# Reshaping a minibinder for an iron-sulfur cluster assembly accessory protein

An arginine sits in a loop near the end of our target, an iron-sulfur cluster assembly accessory protein from Myxococcia. It offers a binder a positive charge, a long stem to lean on and a backbone open to hydrogen bonds. Nearby run glycine-rich strands set with aromatic side chains.

Target sequence: MARPKDKEDKKYPVTLTKAASAQLKKALARERAPDGGVRILLIEAGNGYRYDMQIEKKSSEGDHVSTQGGVKVFVDRFAAQHLNGTQLDFIDAPNGTGFLFHRPEST

Starting minibinder, 82 residues: SVKIVKVKNAEEVIKEMKKIKEGEKVILLFEGGFIYLEKDKKILYIVFMKGASSNNYLVDEKNLDDYIEFAKKEELSKIFPQ

Predicted starting complex, target first:
Amino acid sequence: MARPKDKEDKKYPVTLTKAASAQLKKALARERAPDGGVRILLIEAGNGYRYDMQIEKKSSEGDHVSTQGGVKVFVDRFAAQHLNGTQLDFIDAPNGTGFLFHRPEST
Amino acid sequence: SVKIVKVKNAEEVIKEMKKIKEGEKVILLFEGGFIYLEKDKKILYIVFMKGASSNNYLVDEKNLDDYIEFAKKEELSKIFPQ
Repeated sequence: MARPKDKEDKKYPVTLTKAASAQLKKALARERAPDGGVRILLIEAGNGYRYDMQIEKKSSEGDHVSTQGGVKVFVDRFAAQHLNGTQLDFIDAPNGTGFLFHRPEST
Repeated sequence: SVKIVKVKNAEEVIKEMKKIKEGEKVILLFEGGFIYLEKDKKILYIVFMKGASSNNYLVDEKNLDDYIEFAKKEELSKIFPQ
């Protein structure tokens, strides 16, 4: 019988949907930083954390680094320790537009 | 698998934050936006989506009461002004 994989697996701290990577590519181009990436941070707020995203030319020491959908993603070391398979999506709807961090659906 | 609830004031939002169960995903609809709530492994993922603005929070359930006081000032007052 196979052991549960989620106990032993290492995973990306943050995965991007196609919608999120497409939107971030546009942001990188708009900021004239096509070779840069997006850095994901956690900032203390309200006895919890608020996600923050910054366009950066290069990663910082200790960042988890990946390229997803053609976008470099730098996850701050502190943020990576607190994230557990979080997905970044982009919602463009009449009642709200923006990035959404959430847990992906099981299966 | 996402529950949708219409909310008309901050009190209703707070009620939903306090009652969400492990594994649940809830969208709270209000005029001008929505709030996404998810609870997983005792962590609440809370997203305020209003117009072209979104703020994403990660809150341990043990800190929820203190977070609610912060959210009243910084988020809910802007959605439901008094």

Every structure and binding outcome here comes from computation, with nothing measured. Each variant is compared with the parent, the best design up to that point, and all substitutions are in the binder.

## Met49Gln + Asn56Glu + Tyr57Phe

What does changing the binder's fourth and fifth strands do? The variant underperforms badly in silico and cannot be placed reliably on the target. In the parent, Met49 covers the target's Ile91, Gly96 to Gly98 and Leu100, while Tyr57 leans on target Arg50. Asn56 hydrogen-bonds to the backbone of target Phe99 and Phe101. Glutamate cannot donate hydrogen bonds as that amide can, and glutamine is polar for a greasy patch, so either could be responsible.

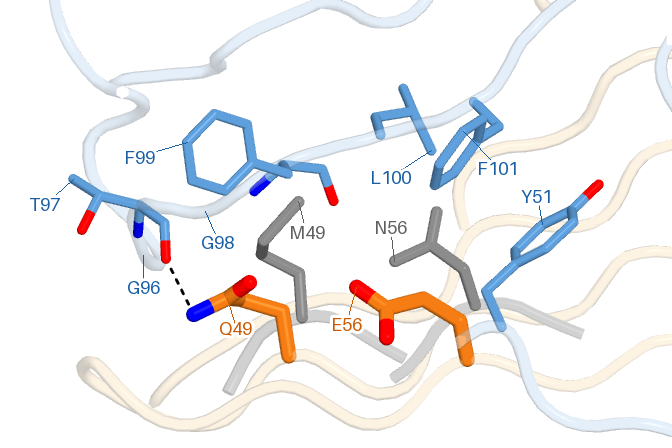
Asn56Glu and Met49Gln near target Tyr51 and Gly96 to Phe101, with old side chains gray, new ones orange and target residues blue. The close-ups each come from a single predicted structure, whose polar contacts are dashed; some don't hold up in repeat predictions, and the text doesn't count them.

## Leu29Ile

Does the shape of this second-strand side chain matter? The swap is predicted to be harmless, with no gain, so the parent stays. Leu29 only grazes target Asn95, and isoleucine makes no lasting contact, leaving little to lose.

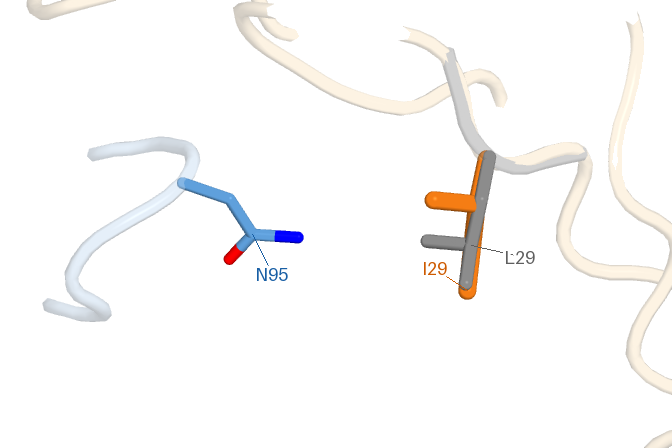
Leu29Ile beside target Asn95.

## Lys25Phe + Phe70Glu

Can the binder trade a charge for a ring, and a ring for a charge? The result is far inferior by the score, and its binding pose is uncertain. The parent's Lys25, in the second strand, hydrogen-bonds to the backbone of target Arg103, the loop arginine. Phe70, in the second helix, rests on target Ala45 and Gly46. The pair removes both a donor and a flat nonpolar cover, and their effects cannot be separated.

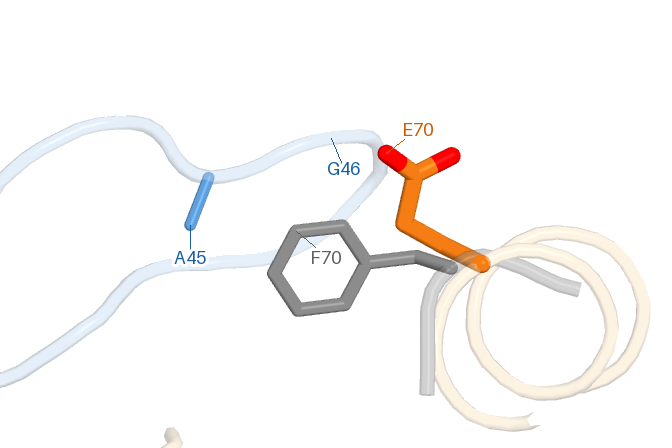
Phe70Glu beside target Ala45 and Gly46.

## Leu29Glu + Glu38Met + Met49Gln

What if polarity is rearranged across the binder's sheet? This is predicted to be very harmful, and no dependable complex emerges. Leu29 is peripheral, but Glu38 lies against target Arg103 and hydrogen-bonds to its backbone, a job poorly suited to methionine. Glutamine again replaces Met49 over the nonpolar patch, although the accompanying substitutions leave its share unknown.

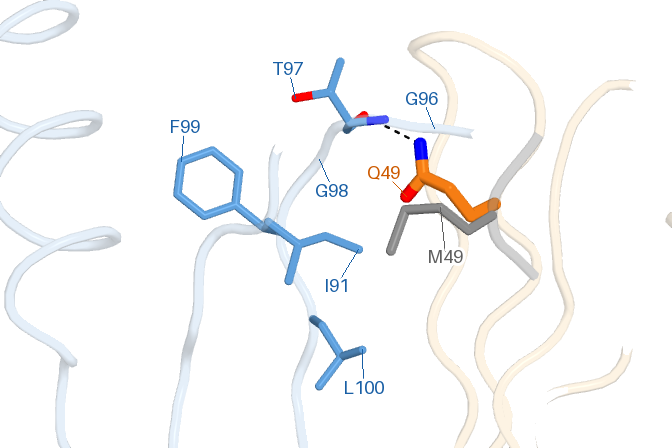
Met49Gln near target Ile91 and Gly96 to Leu100.

## Leu58Val + Phe70Glu

How do a shorter strand residue and an acidic helix residue fare? They underperform by a wide margin in silico, with no trustworthy pose. The parent's Leu58 pairs its backbone with target Tyr49 and touches target Tyr51. Valine has less reach, and glutamate may again be a poor replacement for the Phe70 ring.

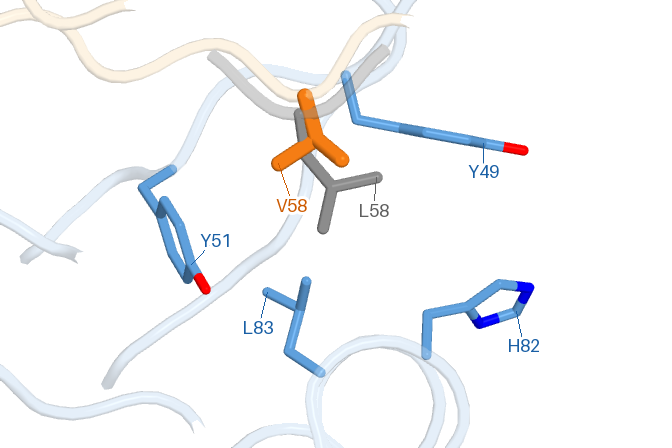
Leu58Val among target Tyr49, Tyr51, His82 and Leu83.

## Gly51Gln + Ser54Val

Is there room for larger side chains here? By the score, the variant is much inferior, and the model cannot settle on how it docks. The binder's loop residue Gly51 pairs its backbone with target Thr97, while Ser54 sits on target Gly98 and hydrogen-bonds to the Phe99 backbone. Added bulk may crowd this close approach, and valine has no hydroxyl to offer.

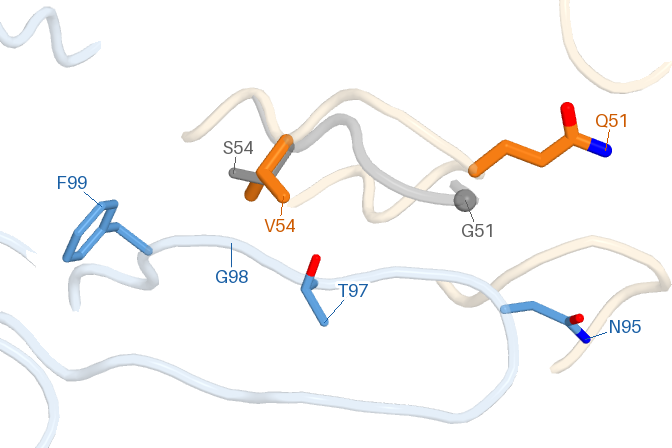
Gly51Gln and Ser54Val near target Asn95, Thr97, Gly98 and Phe99.

## Lys25Gly + Tyr57Ile

What happens without the lysine side chain and the tyrosine ring? The change is predicted to be strongly harmful. Gly25 loses hold of target Arg103, though Ile57 keeps contact with target Arg50 and adds Tyr49. Elsewhere, binder Asn55 reaches Arg50, but Met49 leaves target Ile91 and Asn63 loses its bond to the target's Asn47 backbone. These scattered losses suggest a subtly shifted fit.

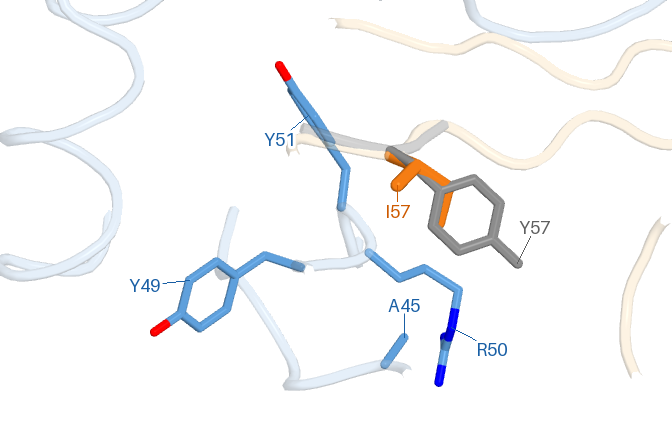
Tyr57Ile near target Ala45, Tyr49, Arg50 and Tyr51.

## Asn56Glu + Leu58Asn

Can the fifth strand take more polar side chains? This version heavily underperforms the parent in silico and has no credible docked position. In the parent, Asn56 and Leu58 pair with the backbone of target Tyr51 and Tyr49, and both touch the Tyr51 residue. Putting a charge and an amide against that aromatic surface probably carries a cost in shedding water.

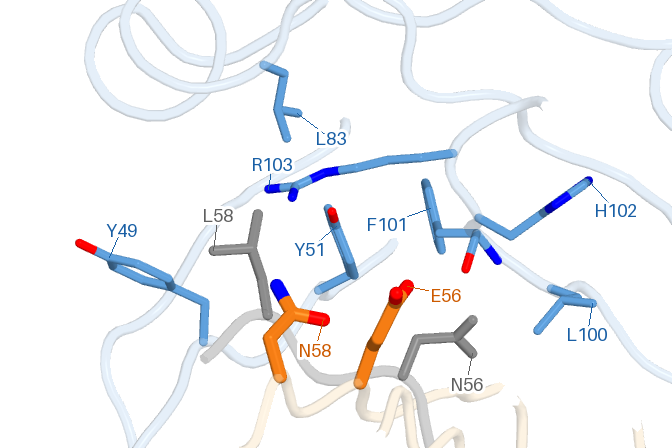
Asn56Glu and Leu58Asn near target Tyr49, Tyr51, Leu100 and Phe101.

## Tyr36His + Met49Ile + Ala52Ser

What comes of a smaller ring, a branched side chain and a new hydroxyl? The variant outperforms in silico and becomes the parent, carrying all three forward. His36 keeps target Leu100 but loses His102, Ile49 covers only target Gly96 and Thr97, and Ser52, like alanine, just brushes Thr97. Meanwhile, binder Phe34 settles on target Ile91 and Gly96. That repacking may help, but no single substitution can take the credit.

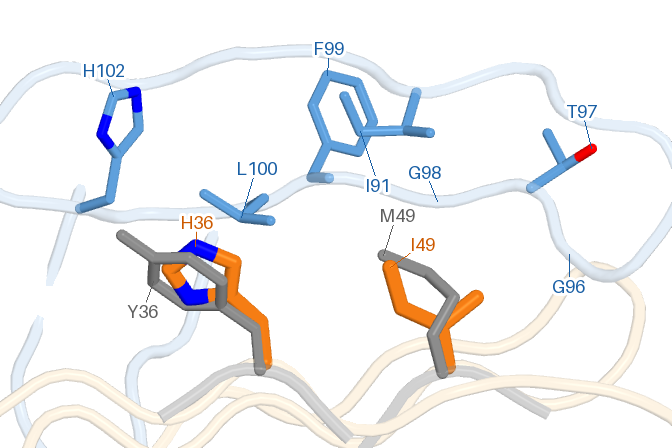
Met49Ile and Tyr36His near target Ile91, Gly96, Thr97, Leu100 and His102.

## Tyr45Arg

Can the binder place an arginine beside the target's own? Doing so is predicted to be helpful, and Arg45 joins the parent. Tyr45, in the fourth strand, simply lay against target Arg103. Arginine reaches out to hydrogen-bond with target Tyr51 and Thr86, and binder Glu38 gains contact with target His102. The new bonds seem to outweigh the repulsion from Arg103, perhaps softened by the binder's acidic Glu38 and Asp40.

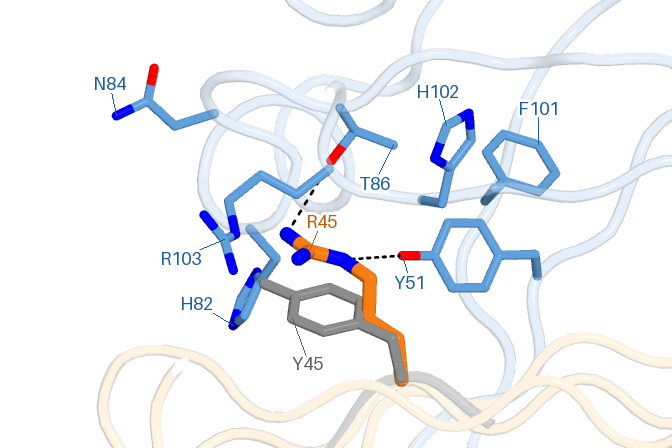
Tyr45Arg near target Tyr51, Thr86, His102 and Arg103.

## Lys25Tyr + Asn56Tyr + Phe70Tyr

Does the interface accept three tyrosines? The trio is markedly inferior by the score, and its placement is unreliable. In this parent, Lys25 bonds to target His102 and the Arg103 backbone and forms a salt bridge with Glu105, which tyrosine cannot reproduce. A ring may also be too bulky for Asn56's niche. The hydroxyl added at position 70 cannot be judged separately.

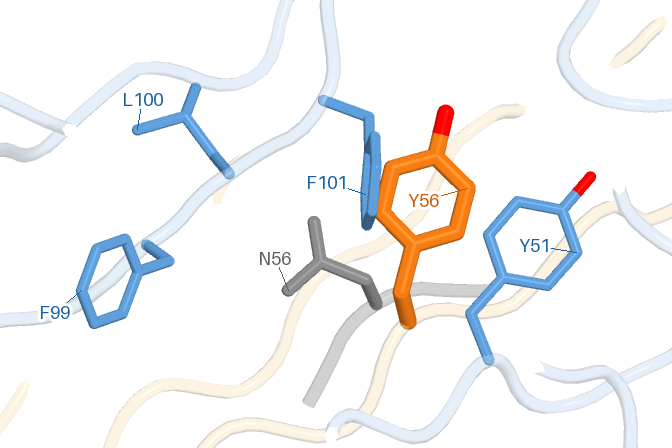
Asn56Tyr among target Tyr51, Phe99, Leu100 and Phe101.

## Asn56Met + Tyr57Phe

What about a more hydrophobic fifth strand? It is predicted to be seriously harmful. Met56 keeps the backbone pairing with target Tyr51 and touches Phe99 to Phe101, but loses the amide's hydrogen bonds. Phe57 still leans on target Arg50. Binder Leu58 gains target Leu42, while Arg45 lets go of target Tyr51 and Thr86. Extra nonpolar contact apparently cannot replace those polar links.

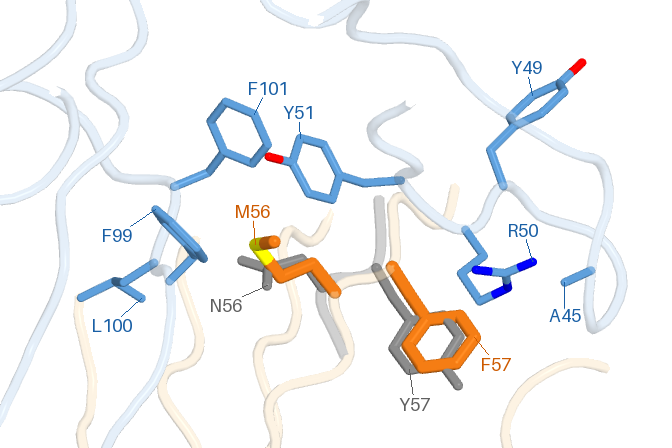
Asn56Met and Tyr57Phe near target Arg50, Tyr51 and Phe99 to Phe101.

## Phe34Asp + Asn56Thr

How do small polar residues do at these positions? In silico, they underperform severely. Asp34 abandons target Ile91 and Gly96. Thr56 stays against target Tyr51 and Phe101 but lacks asparagine's bonds to the Phe99 and Phe101 backbone, perhaps because it is too short. Neighboring fifth-strand residues gain contacts, yet binder Lys25, His36 and Glu38 lose links to target Arg103, Leu100 and His102, respectively.

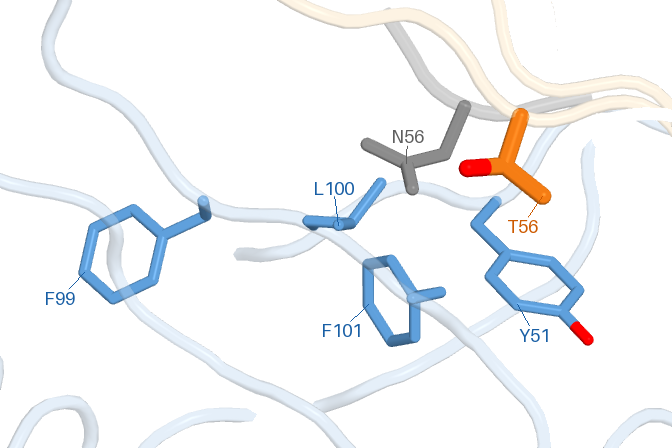
Asn56Thr beside target Tyr51 and Phe99 to Phe101.

## Ile49Phe

What does a ring at binder position 49 change? It is predicted to be harmless but no better, so isoleucine stays. Phe49 spreads beyond target Gly96 and Thr97 to Ile91 and Gly98 through Leu100, and binder Ser53 pairs with Thr97. However, binder Phe34 moves from Ile91 to target Asn95, and Gly33 loses its backbone bond to Asn95. Gains and losses appear to cancel.

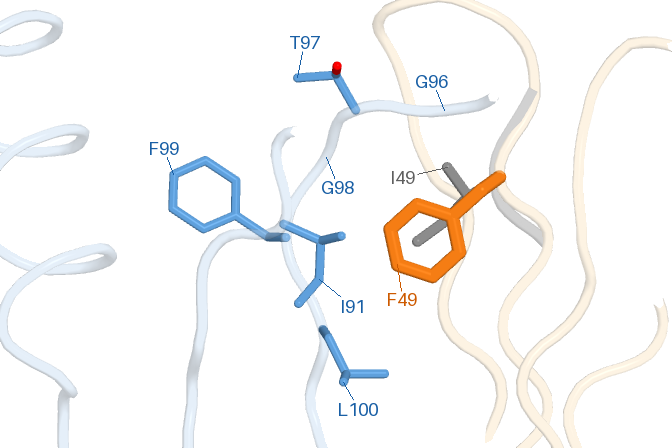
Ile49Phe over target Ile91 and Gly96 to Leu100.

## Lys25Ile + Ile49Thr + Gly51Ser

Can the binder give up a charge and take on hydroxyls? The score puts this variant far below the parent. Ile25 loses lysine's links to target His102, Arg103 and Glu105, and binder Arg45 loses target Thr86. Thr49 retains isoleucine's contacts, while Ser51 keeps its backbone pairing and, with Ser53, adds bonding to target Thr97. The lost polar links may matter, but the contacts do not single out a cause.

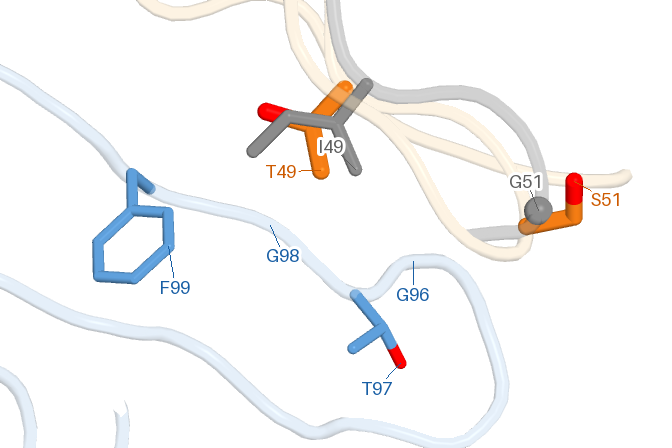
Ile49Thr and Gly51Ser beside target Gly96 to Phe99.

## Lys25Glu + Arg45Tyr

What follows from removing two positive charges? The pair is predicted to be harmless, with no advantage, and is not kept. Glu25 makes no steady contact, and Tyr45 trades the bonds to target Tyr51 and Thr86 for packing on His102 and Arg103. Binder Glu38 bonds to His102 and takes over Asp40's salt bridge with Arg103. Reduced repulsion may offset the losses, and Lys25 is evidently dispensable in this setting.

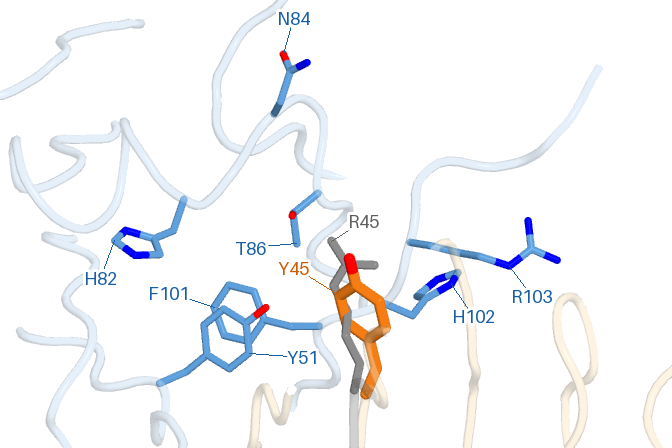
Arg45Tyr near target Tyr51, Thr86, His102 and Arg103.

## His36Tyr + Tyr67Trp

How do larger rings in the third strand and second helix fare? They prove superior by the score, and both are kept. The restored Tyr36 reaches target His102 as well as Leu100. Trp67 exchanges tyrosine's contact with target Gly46 for a hydrogen bond to the Ala45 backbone, presumably through its indole NH. Binder Tyr57 also gains contact with Ala45. Either substitution, or both, could explain the improvement.

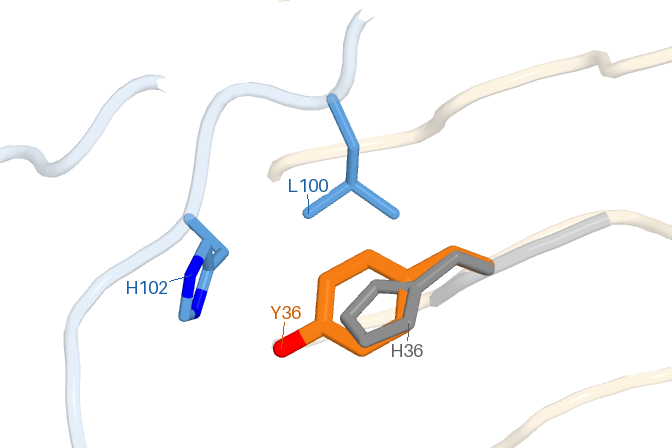
His36Tyr beside target Leu100 and His102.

## What this target wants

That last variant is the best overall. It carries Tyr45Arg + Met49Ile + Ala52Ser + Tyr67Trp, has a confidently modelled interface and far outperforms the starting design in silico.

Final sequence: SVKIVKVKNAEEVIKEMKKIKEGEKVILLFEGGFIYLEKDKKILRIVFIKGSSSNNYLVDEKNLDDWIEFAKKEELSKIFPQ

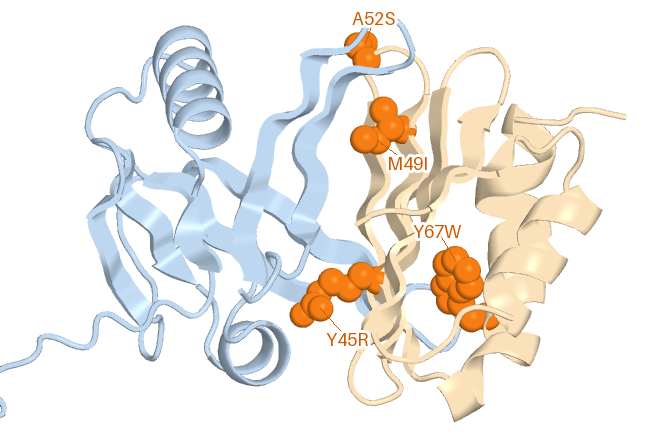
The final complex, with the target pale blue, the binder pale orange and side chains that differ from the start as orange spheres.

The predictions favor a binder strand paired with target Tyr49 and Tyr51, with asparagine at binder position 56 bonding to the target's Phe99 and Phe101 backbone. Every variant replacing Asn56 fares far worse, although none changes it alone. Similar indirect evidence favors keeping Leu58 and Tyr57 alongside it, and the small Gly51 and Ser54 against target Thr97 and Gly98.

Around that core, they favor hydrophobic cover: Phe34 and isoleucine or phenylalanine at 49 near target Ile91 and Gly96, Tyr36 over target Leu100 and His102, and Phe70 with Trp67 at target Ala45 and Gly46. Beside target Arg103, the best design keeps acidic Glu38 and Asp40, with Arg45 reaching target Tyr51 and Thr86. Lys25 adds polar links but can be replaced in at least one combination.

The predictions argue against putting charges on the nonpolar patches, crowding the close backbone contacts, or trading well-placed hydrogen bonds for more packing.